Nanobody mutations against an MpsC domain protein

The target is the Na+-translocating membrane potential-generating system MpsC domain-containing protein from Spirochaetota, possibly one domain of it: MKSDAAQLMRVAEEVLKYFYIRGSRSVKVSYDFGEERSFCAVSAKDILLEAKDEAYLRHVFDGPVQPEIANYYGTLVGRRRDELEMELVGTMAELEDLQNEEGLGVVLVLSRREMEYRSAHKK

The starting nanobody, numbered sequentially along its chain: QVQLQESGGGLVQPGGSLRLSCAASGSILYLLISGWYRQTPGNQRELVATIVGPDLTLYADSLKGRFTISRENAENTVYLQMNSLKPEDTAIYYCKYFVLTDGGDREEYWGQGTQVTVSS

Structure prediction before any mutation:
């Protein structure tokens, strides 16, 4: 099943949108798809995040990937739609690194395991 | 444990070139970030160039395209090609690796530094 690559791309797209909303007009995304683990990097050299926004991103990706929760991401009272979508995709990938420094801009490196692929392709 | 070996520094005349290399040995599952920093006495280390994730390269604005970072993925080796060197490029250059280990830990490694001196 190739849904794991598509899910990592969805996560990267939401991060790209997040940086755009924060004022970036030059976002780069790069992927490395492996058989057991895939990585992506999202970079916006033209912005820096405020400390609260950096902490938010670390919180969003703080924890193991939980696909069951992604399927049950229902309405949460008092939350905006864009916050719900970011929190949903945050359960789909692990944070490997976040950099937020003058001269570098903001850079996020994420990964996702391909665990379901091995089970689905036993023949 | 990961070990870094730097080479390529030295004394060069203004306008000259040097190529720094940093080779990593040990168990690395994925090279998350790699790059070069430099430091002059009394100042903090400053970013020169970095490769993030698969292939995103970032450079300090002050370099004006004189330096090129590259990576040889099969050998976990990162290079810094420095052209049109100026006296203000004189510094100790350090390589940095930020890695995901086979055990799942995220670890940062620094080289011991290599001196680059640009003087006539």
């Amino acid at each position: 099943m190739k849904s794991d690559a598509a899910q990592l791309m969805r996560v990267a797209e939401e991060v790209l949108k997040y940086f755009y909303i924060r004022g970036s007009r030059s976002v780069k995304v790069s992927y490395d798809f492996g058989e057991e683990r895939s990585f992506c990097a999202v970079s916006a050299k033209d912005i820096l995040l405020e400390a609260k926004d950096e902490a938010y991103l670390r919180h969003v990706f703080d924890g193991p990937v939980q696909p069951e929760i992604a399927n049950y991401y229902g309405t949460l009272v008092g939350r905006r739609r864009d916050e719900l979508e970011m929190e949903l995709v945050g359960t789909m990938a692990e944070l490997e690194d976040l950099q937020n420094e003058e001269g570098l801009g903001v850079v996020l490196v994420l990964s996702r395991r391909e665990m379901e692929y091995r089970s689905a392709h036993k023949k | 444990q990961v070990q870094l070996q730097e080479s390529g520094g030295g004394l060069v005349q203004p306008g000259g070139s040097l190529r720094l290399s940093c080779a990593a040995s040990g168990s690395i599952l994925y090279l998350l970030i790699s790059g070069w920093y430099r430091q002059t006495p009394g100042n903090q280390r400053e970013l020169v160039a970095t490769i993030v994730g698969p292939d995103l390269t970032l450079y300090a604005d002050s370099l004006k395209g004189r330096f090129t970072i590259s990576r040889e993925n099969a050998e976990n080796t990162v290079y810094l090609q420095m052209n049109s060197l100026k006296p203000e490029d004189t510094a100790i250059y350090y390589c940095k690796y930020f890695v995901l280990t086979d055990g799942g830990d995220r670890e940062e490694y620094w080289g011991q530094g290599t001196q680059v001196t640009v003087s006539s």

All structures here are computer models, and every outcome is a prediction from scoring them, not a measurement.

1. What does isoleucine do in place of the binder's Gly53, in CDR2? The candidate scores far above the starting design and becomes the best design so far. Glycine only grazes the target's Ala41, whereas isoleucine packs against its Phe39, probably burying exposed hydrophobic surface on that strand. Elsewhere, the binder's Tyr30 and Ile33 gain contacts, while its Asp55, Leu56 and Leu100 lose some.

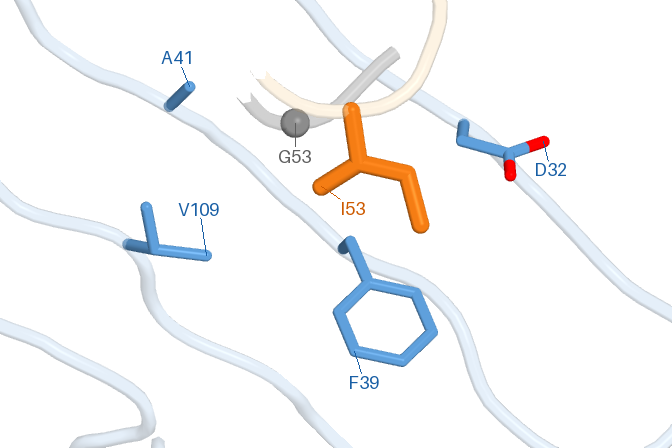
Isoleucine in place of Gly53 near the target's Asp32, Phe39, Ala41 and Val109, with the old side chain gray, the new one orange and the target blue. Here and below, any dashes link polar atoms that lie close in one sampled model; a bond that most other predictions lack is treated as absent in the text.

2. How does the binder fare with asparagine in place of Tyr30 in CDR1 and tyrosine in place of Phe98 in CDR3? It scores far below the best design so far. Tyr30 rests on the target's Arg37 and Phe39, and Phe98 on its Asp97. The candidate has no reliable modelled pose, and neither mutation can be singled out.

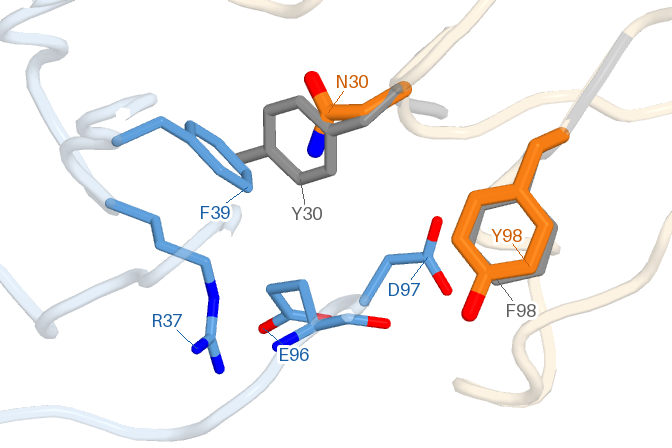
Asn30 and Tyr98 overlaid on the earlier pose, with the target's Arg37, Phe39, Glu96 and Asp97.

3. What about glutamate in place of the binder's Ile53, with arginine in place of Lys96 in CDR3? This pair lands far below the best design so far. Ile53 packs on the target's Phe39, while Lys96 only brushes its Gln99. No dependable pose emerges. A carboxylate is probably a poor partner for that aromatic ring, though the arginine may contribute.

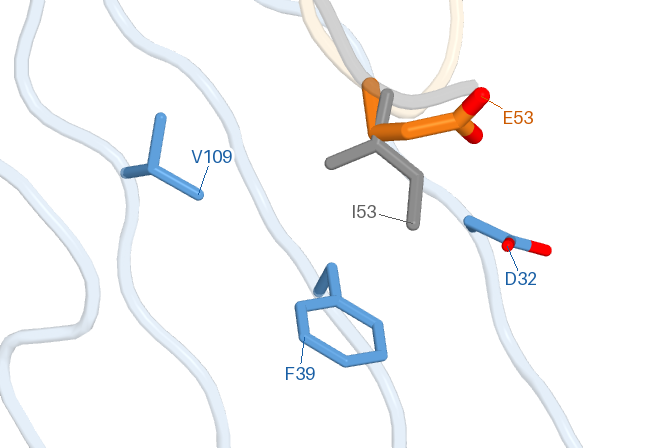
Glu53 overlaid on the earlier pose, with the target's Asp32, Phe39 and Val109.

4. What comes of glutamate in place of Asp55 in CDR2 and tyrosine in place of Arg106 in CDR3? The score falls far below the best design so far. Asp55 hardly reaches the target's Ser30, but Arg106 forms a salt bridge with its Glu96 and a hydrogen bond to its Leu95 backbone. Tyrosine cannot form that bridge, but with two mutations and an uncertain pose, the cause stays open.

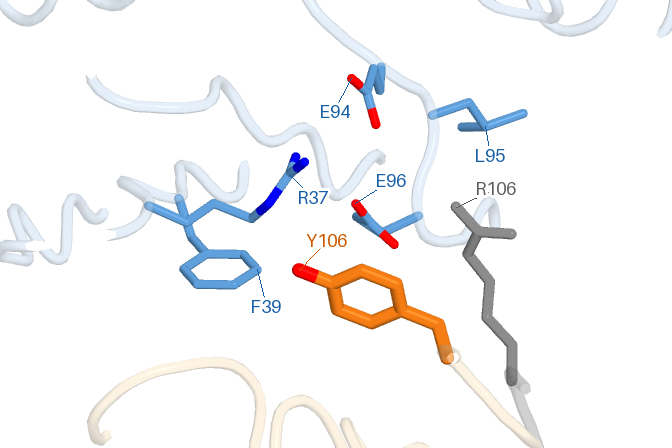
Tyrosine in place of Arg106, with the target's Arg37, Phe39, Glu94, Leu95 and Glu96.

5. How does arginine in place of the binder's Tyr30 combine with alanine in place of Pro54 in CDR2? Together they score far below the best design so far. Tyr30 lies against the target's Arg37 and Phe39, and Pro54 against its Ser30, Tyr31 and Asp32. The candidate finds no convincing pose. Removing proline may loosen CDR2, but that mutation is not tested alone.

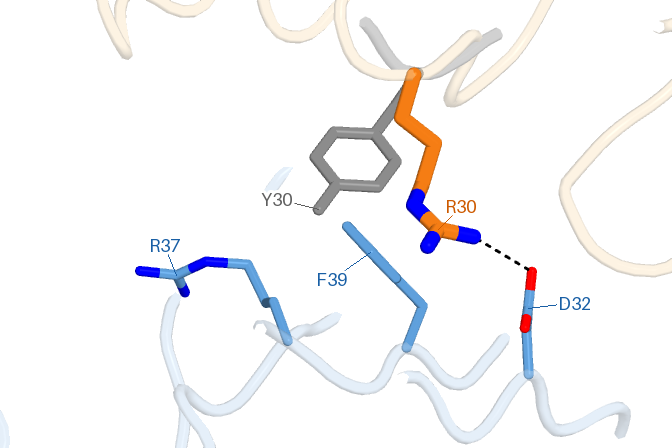
Arginine in place of Tyr30, with the target's Asp32, Arg37 and Phe39.

6. What happens with aspartate in place of Tyr59, in CDR2? This candidate scores below the best design so far. Both residues make a backbone hydrogen bond to the target's Lys45, and aspartate adds a salt bridge to it. The contacts do not explain the drop, though an exposed charge pair on a loop may offer little.

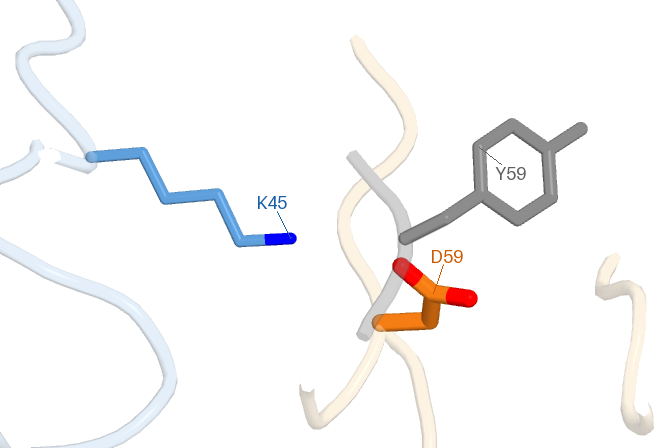
Aspartate in place of Tyr59, beside the target's Lys45.

7. And isoleucine in place of the binder's Tyr30, with tryptophan in place of its Tyr59? The result is far below the best design so far. The tyrosines supply packing on the target's Arg37 and Phe39 and a backbone hydrogen bond to its Lys45, respectively. Without a trustworthy pose, there is no telling which contact suffers.

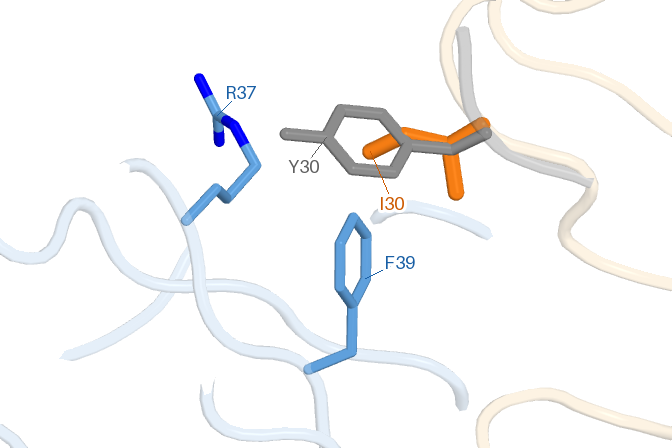
Ile30 overlaid on the earlier pose, with the target's Arg37 and Phe39.

8. Where does the binder stand with leucine in place of Tyr30 and phenylalanine in place of Leu56 in CDR2? It stands far below the best design so far. One mutation removes the ring lying on the target's Arg37 and Phe39, and the other enlarges the side chain against its Lys28. The placement becomes unreliable, and either could be responsible.

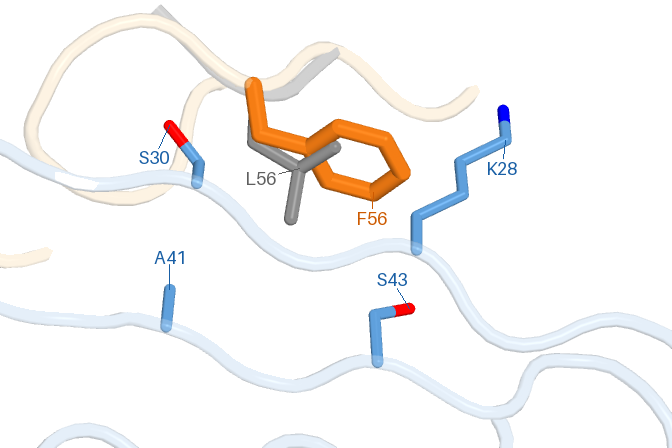
Phe56 overlaid on the earlier pose, with the target's Lys28, Ser30, Ala41 and Ser43.

9. What does tryptophan in place of the binder's Leu56 do alone? It scores far below the best design so far. Leucine packs against the target's Lys28, while the tryptophan candidate has no well-defined pose. There is probably too little room against these strands for a large, rigid ring.

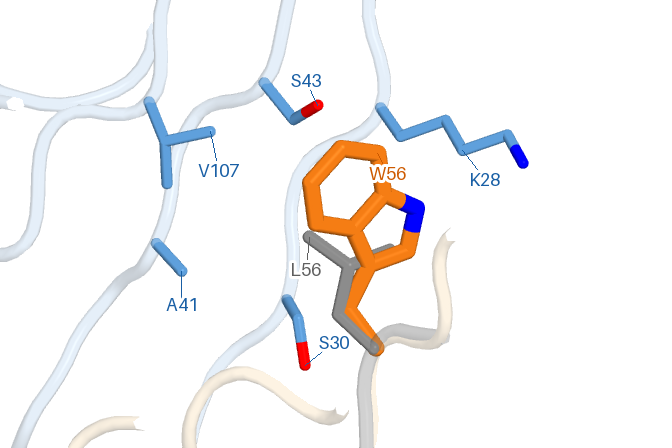
Trp56 overlaid on the earlier pose, with the target's Lys28, Ser30, Ala41, Ser43 and Val107.

10. How about valine in place of the binder's Ile53? The score drops far below the best design so far, and the pose becomes uncertain. Valine is also hydrophobic and branched, but one carbon shorter. Covering the target's Phe39 seems to require isoleucine's extra reach.

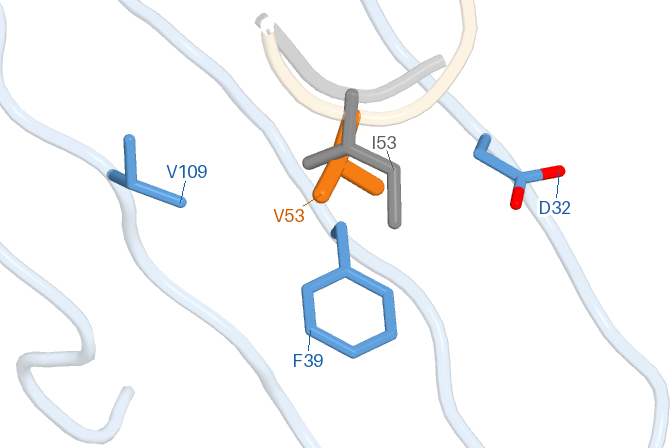
Valine in place of Ile53, with the target's Asp32, Phe39 and Val109.

11. What follows from phenylalanine in place of the binder's Leu56 and leucine in place of its Phe98? The candidate scores far below the best design so far. The original residues pack on the target's Lys28 and Asp97, respectively, and no credible new pose is found. Every aromatic tried at position 56 accompanies a large drop, suggesting crowding, though Leu98 may also matter.

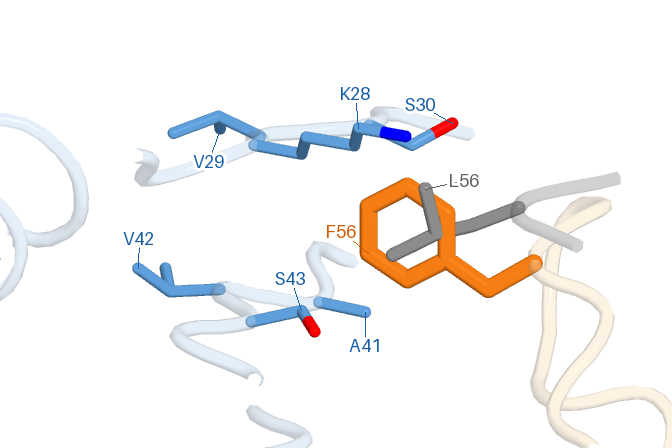
Phenylalanine in place of Leu56, with the target's Lys28, Ser30, Ala41, Ser43 and their neighbours.

12. What is the effect of lysine in place of Leu100, in CDR3? It scores above the best design so far and is carried forward. Leucine has no lasting contact, whereas lysine packs on the target's Arg37 and Glu96 and forms salt bridges with its Glu94 and Glu96. Pairing with this acidic strand apparently outweighs the nearby positive charge of Arg37.

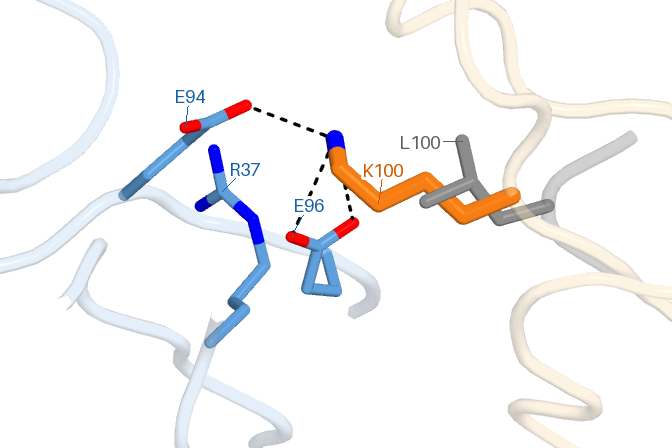
Lysine in place of Leu100, with the target's Arg37, Glu94 and Glu96.

13. How does CDR3 fare with arginine in place of both Phe98 and Gly103? This candidate scores above the best design so far, and both mutations stay. Arg98 keeps the packing on the target's Asp97, adds a salt bridge to it and reaches its Gln99. The binder's position 103 makes no steady contact before or after. Elsewhere, the binder's Ile33 gains the target's Gln99 and Val109, and framework Tyr37 hydrogen-bonds to the target's Glu101, though a few other contacts go. The new bridge is a plausible cause, but neither arginine is tested alone.

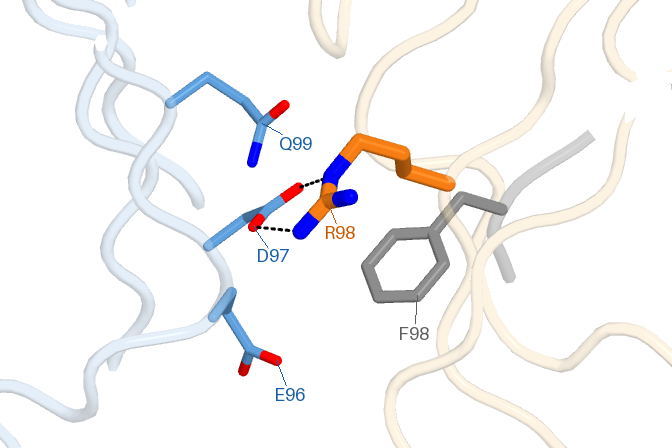
Arginine in place of Phe98, with the target's Glu96, Asp97 and Gln99.

14. What about lysine in place of Leu32 in CDR1, with histidine in place of Lys100 in CDR3? The pair scores below the best design so far. Leu32 packs on the target's Glu96, whereas Lys32 bridges to the target's Asp32 and touches its Phe39. His100 packs on the target's Arg37 and Glu96 but trades the Glu96 salt bridge for a hydrogen bond. The pose shifts, and the binder's Tyr37 loses the target's Glu101. These losses may outweigh the new contacts.

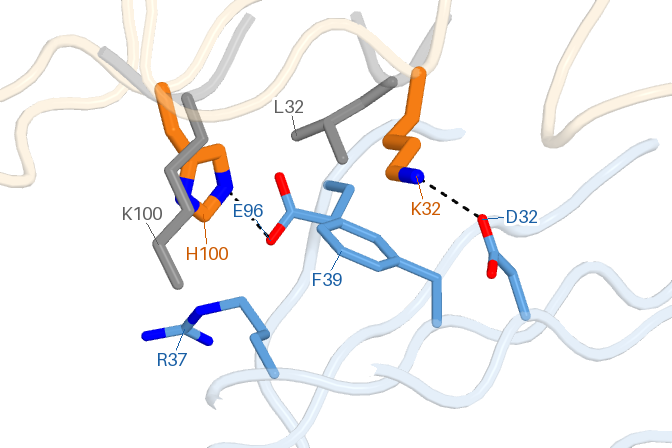
Lys32 and His100 with the old binder overlaid on the new pose, beside the target's Asp32, Arg37, Phe39 and Glu96.

15. What results from valine in place of both Ile33 in CDR1 and Glu108 in CDR3? The score comes in below the best design so far. Ile33 packs on the target's Asp97, Gln99 and Val109, which valine only skims. Position 108 loses a faint contact with the target's Gln99, and the binder's Tyr37 loses its hydrogen bond. Thinner packing at position 33 is a likely cause, though not an isolated one.

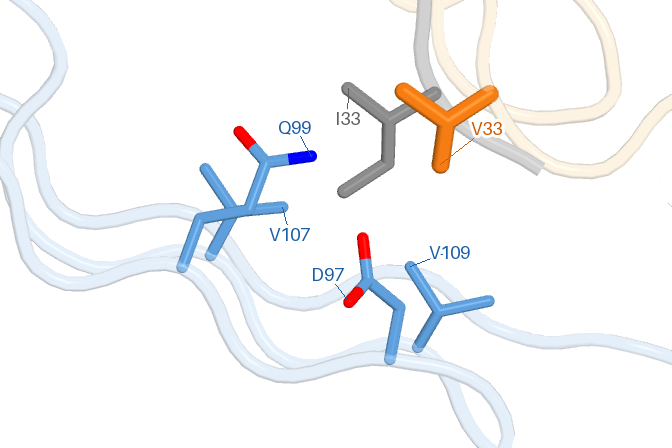
Valine in place of Ile33, with the target's Asp97, Gln99, Val107 and Val109.

16. How does CDR1 do with arginine in place of Tyr30 and valine in place of Leu32? It scores above the best design so far, and both are kept. Arg30 retains the packing on the target's Phe39 and gains a salt bridge with its Glu96, despite lying near its Arg37. Val32 touches the target's Asp97 and Val109 as well as Glu96. The binder's Pro54 packs more widely, while its Arg106 gives up the Glu96 bridge. Arg30 also appears in candidate 5, so its value seems to depend on the accompanying residues.

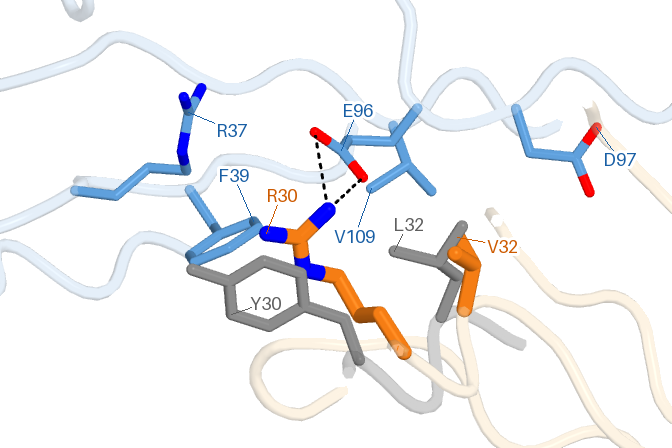
Arg30 and Val32, with the target's Arg37, Phe39, Glu96, Asp97 and Val109.

17. What does valine do in place of the binder's Arg106? It scores about level with the best design so far, which stays unchanged. Arginine bridges to the target's Asp62, hydrogen-bonds to its Leu95 backbone and packs on Leu95 and Glu96. Valine packs only on its Asp97, and the binder's Lys100 loses its salt bridge. Relief from repulsion by the target's Arg58, which lies near the binder's Arg106 and Arg98, may offset these losses.

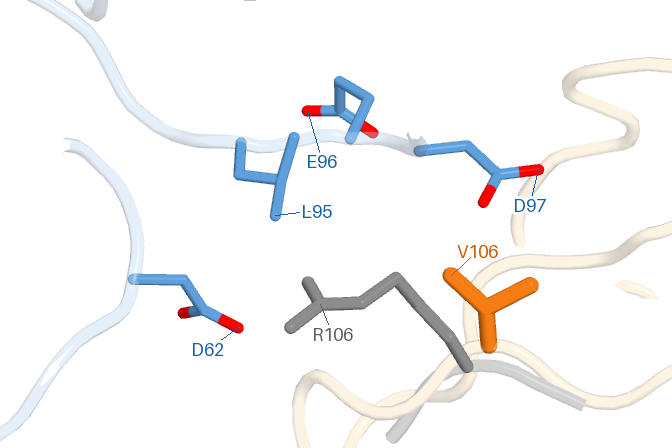
Valine in place of Arg106, with the target's Asp62, Leu95, Glu96 and Asp97.

The best design overall is candidate 16, which carries Arg30, Val32, Ile53, Arg98, Lys100 and Arg103 and scores far above the start, with a confidently predicted interface: QVQLQESGGGLVQPGGSLRLSCAASGSILRLVISGWYRQTPGNQRELVATIVIPDLTLYADSLKGRFTISRENAENTVYLQMNSLKPEDTAIYYCKYRVKTDRGDREEYWGQGTQVTVSS

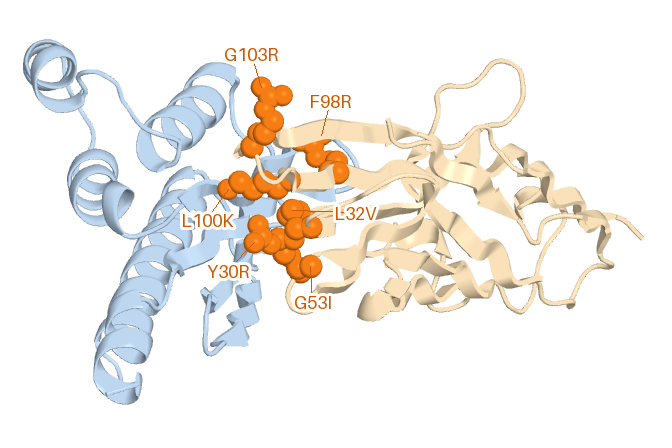
The final complex, with the target pale blue, the binder pale orange and the side chains that differ from the start as orange spheres.

The predictions favor a binder that covers the target's hydrophobic strand residues with closely fitting side chains. Isoleucine at binder position 53, against the target's Phe39 and Val109, has the clearest support. The binder's Val32 and Ile33 also reach Val109, its Pro54 and Leu56 lie around the target's Ser30, and its Leu47 and Leu58 cover the target's Leu104.

They also favor long, positive side chains facing the target's acidic strand, with the binder's Arg30 and Lys100 on Glu96 and its Arg98 on Asp97. The binder's Tyr37 and Lys96 meet the target's Glu101, while its Arg106 appears replaceable by valine.

The predictions argue against shortening the binder's Ile53, aromatic bulk at position 56 and aspartate at 59. Evidence against a charge at 53, a shorter residue at 33 or losing Pro54 is weaker, since it comes from paired mutations. An added salt bridge alone does not guarantee better predicted binding.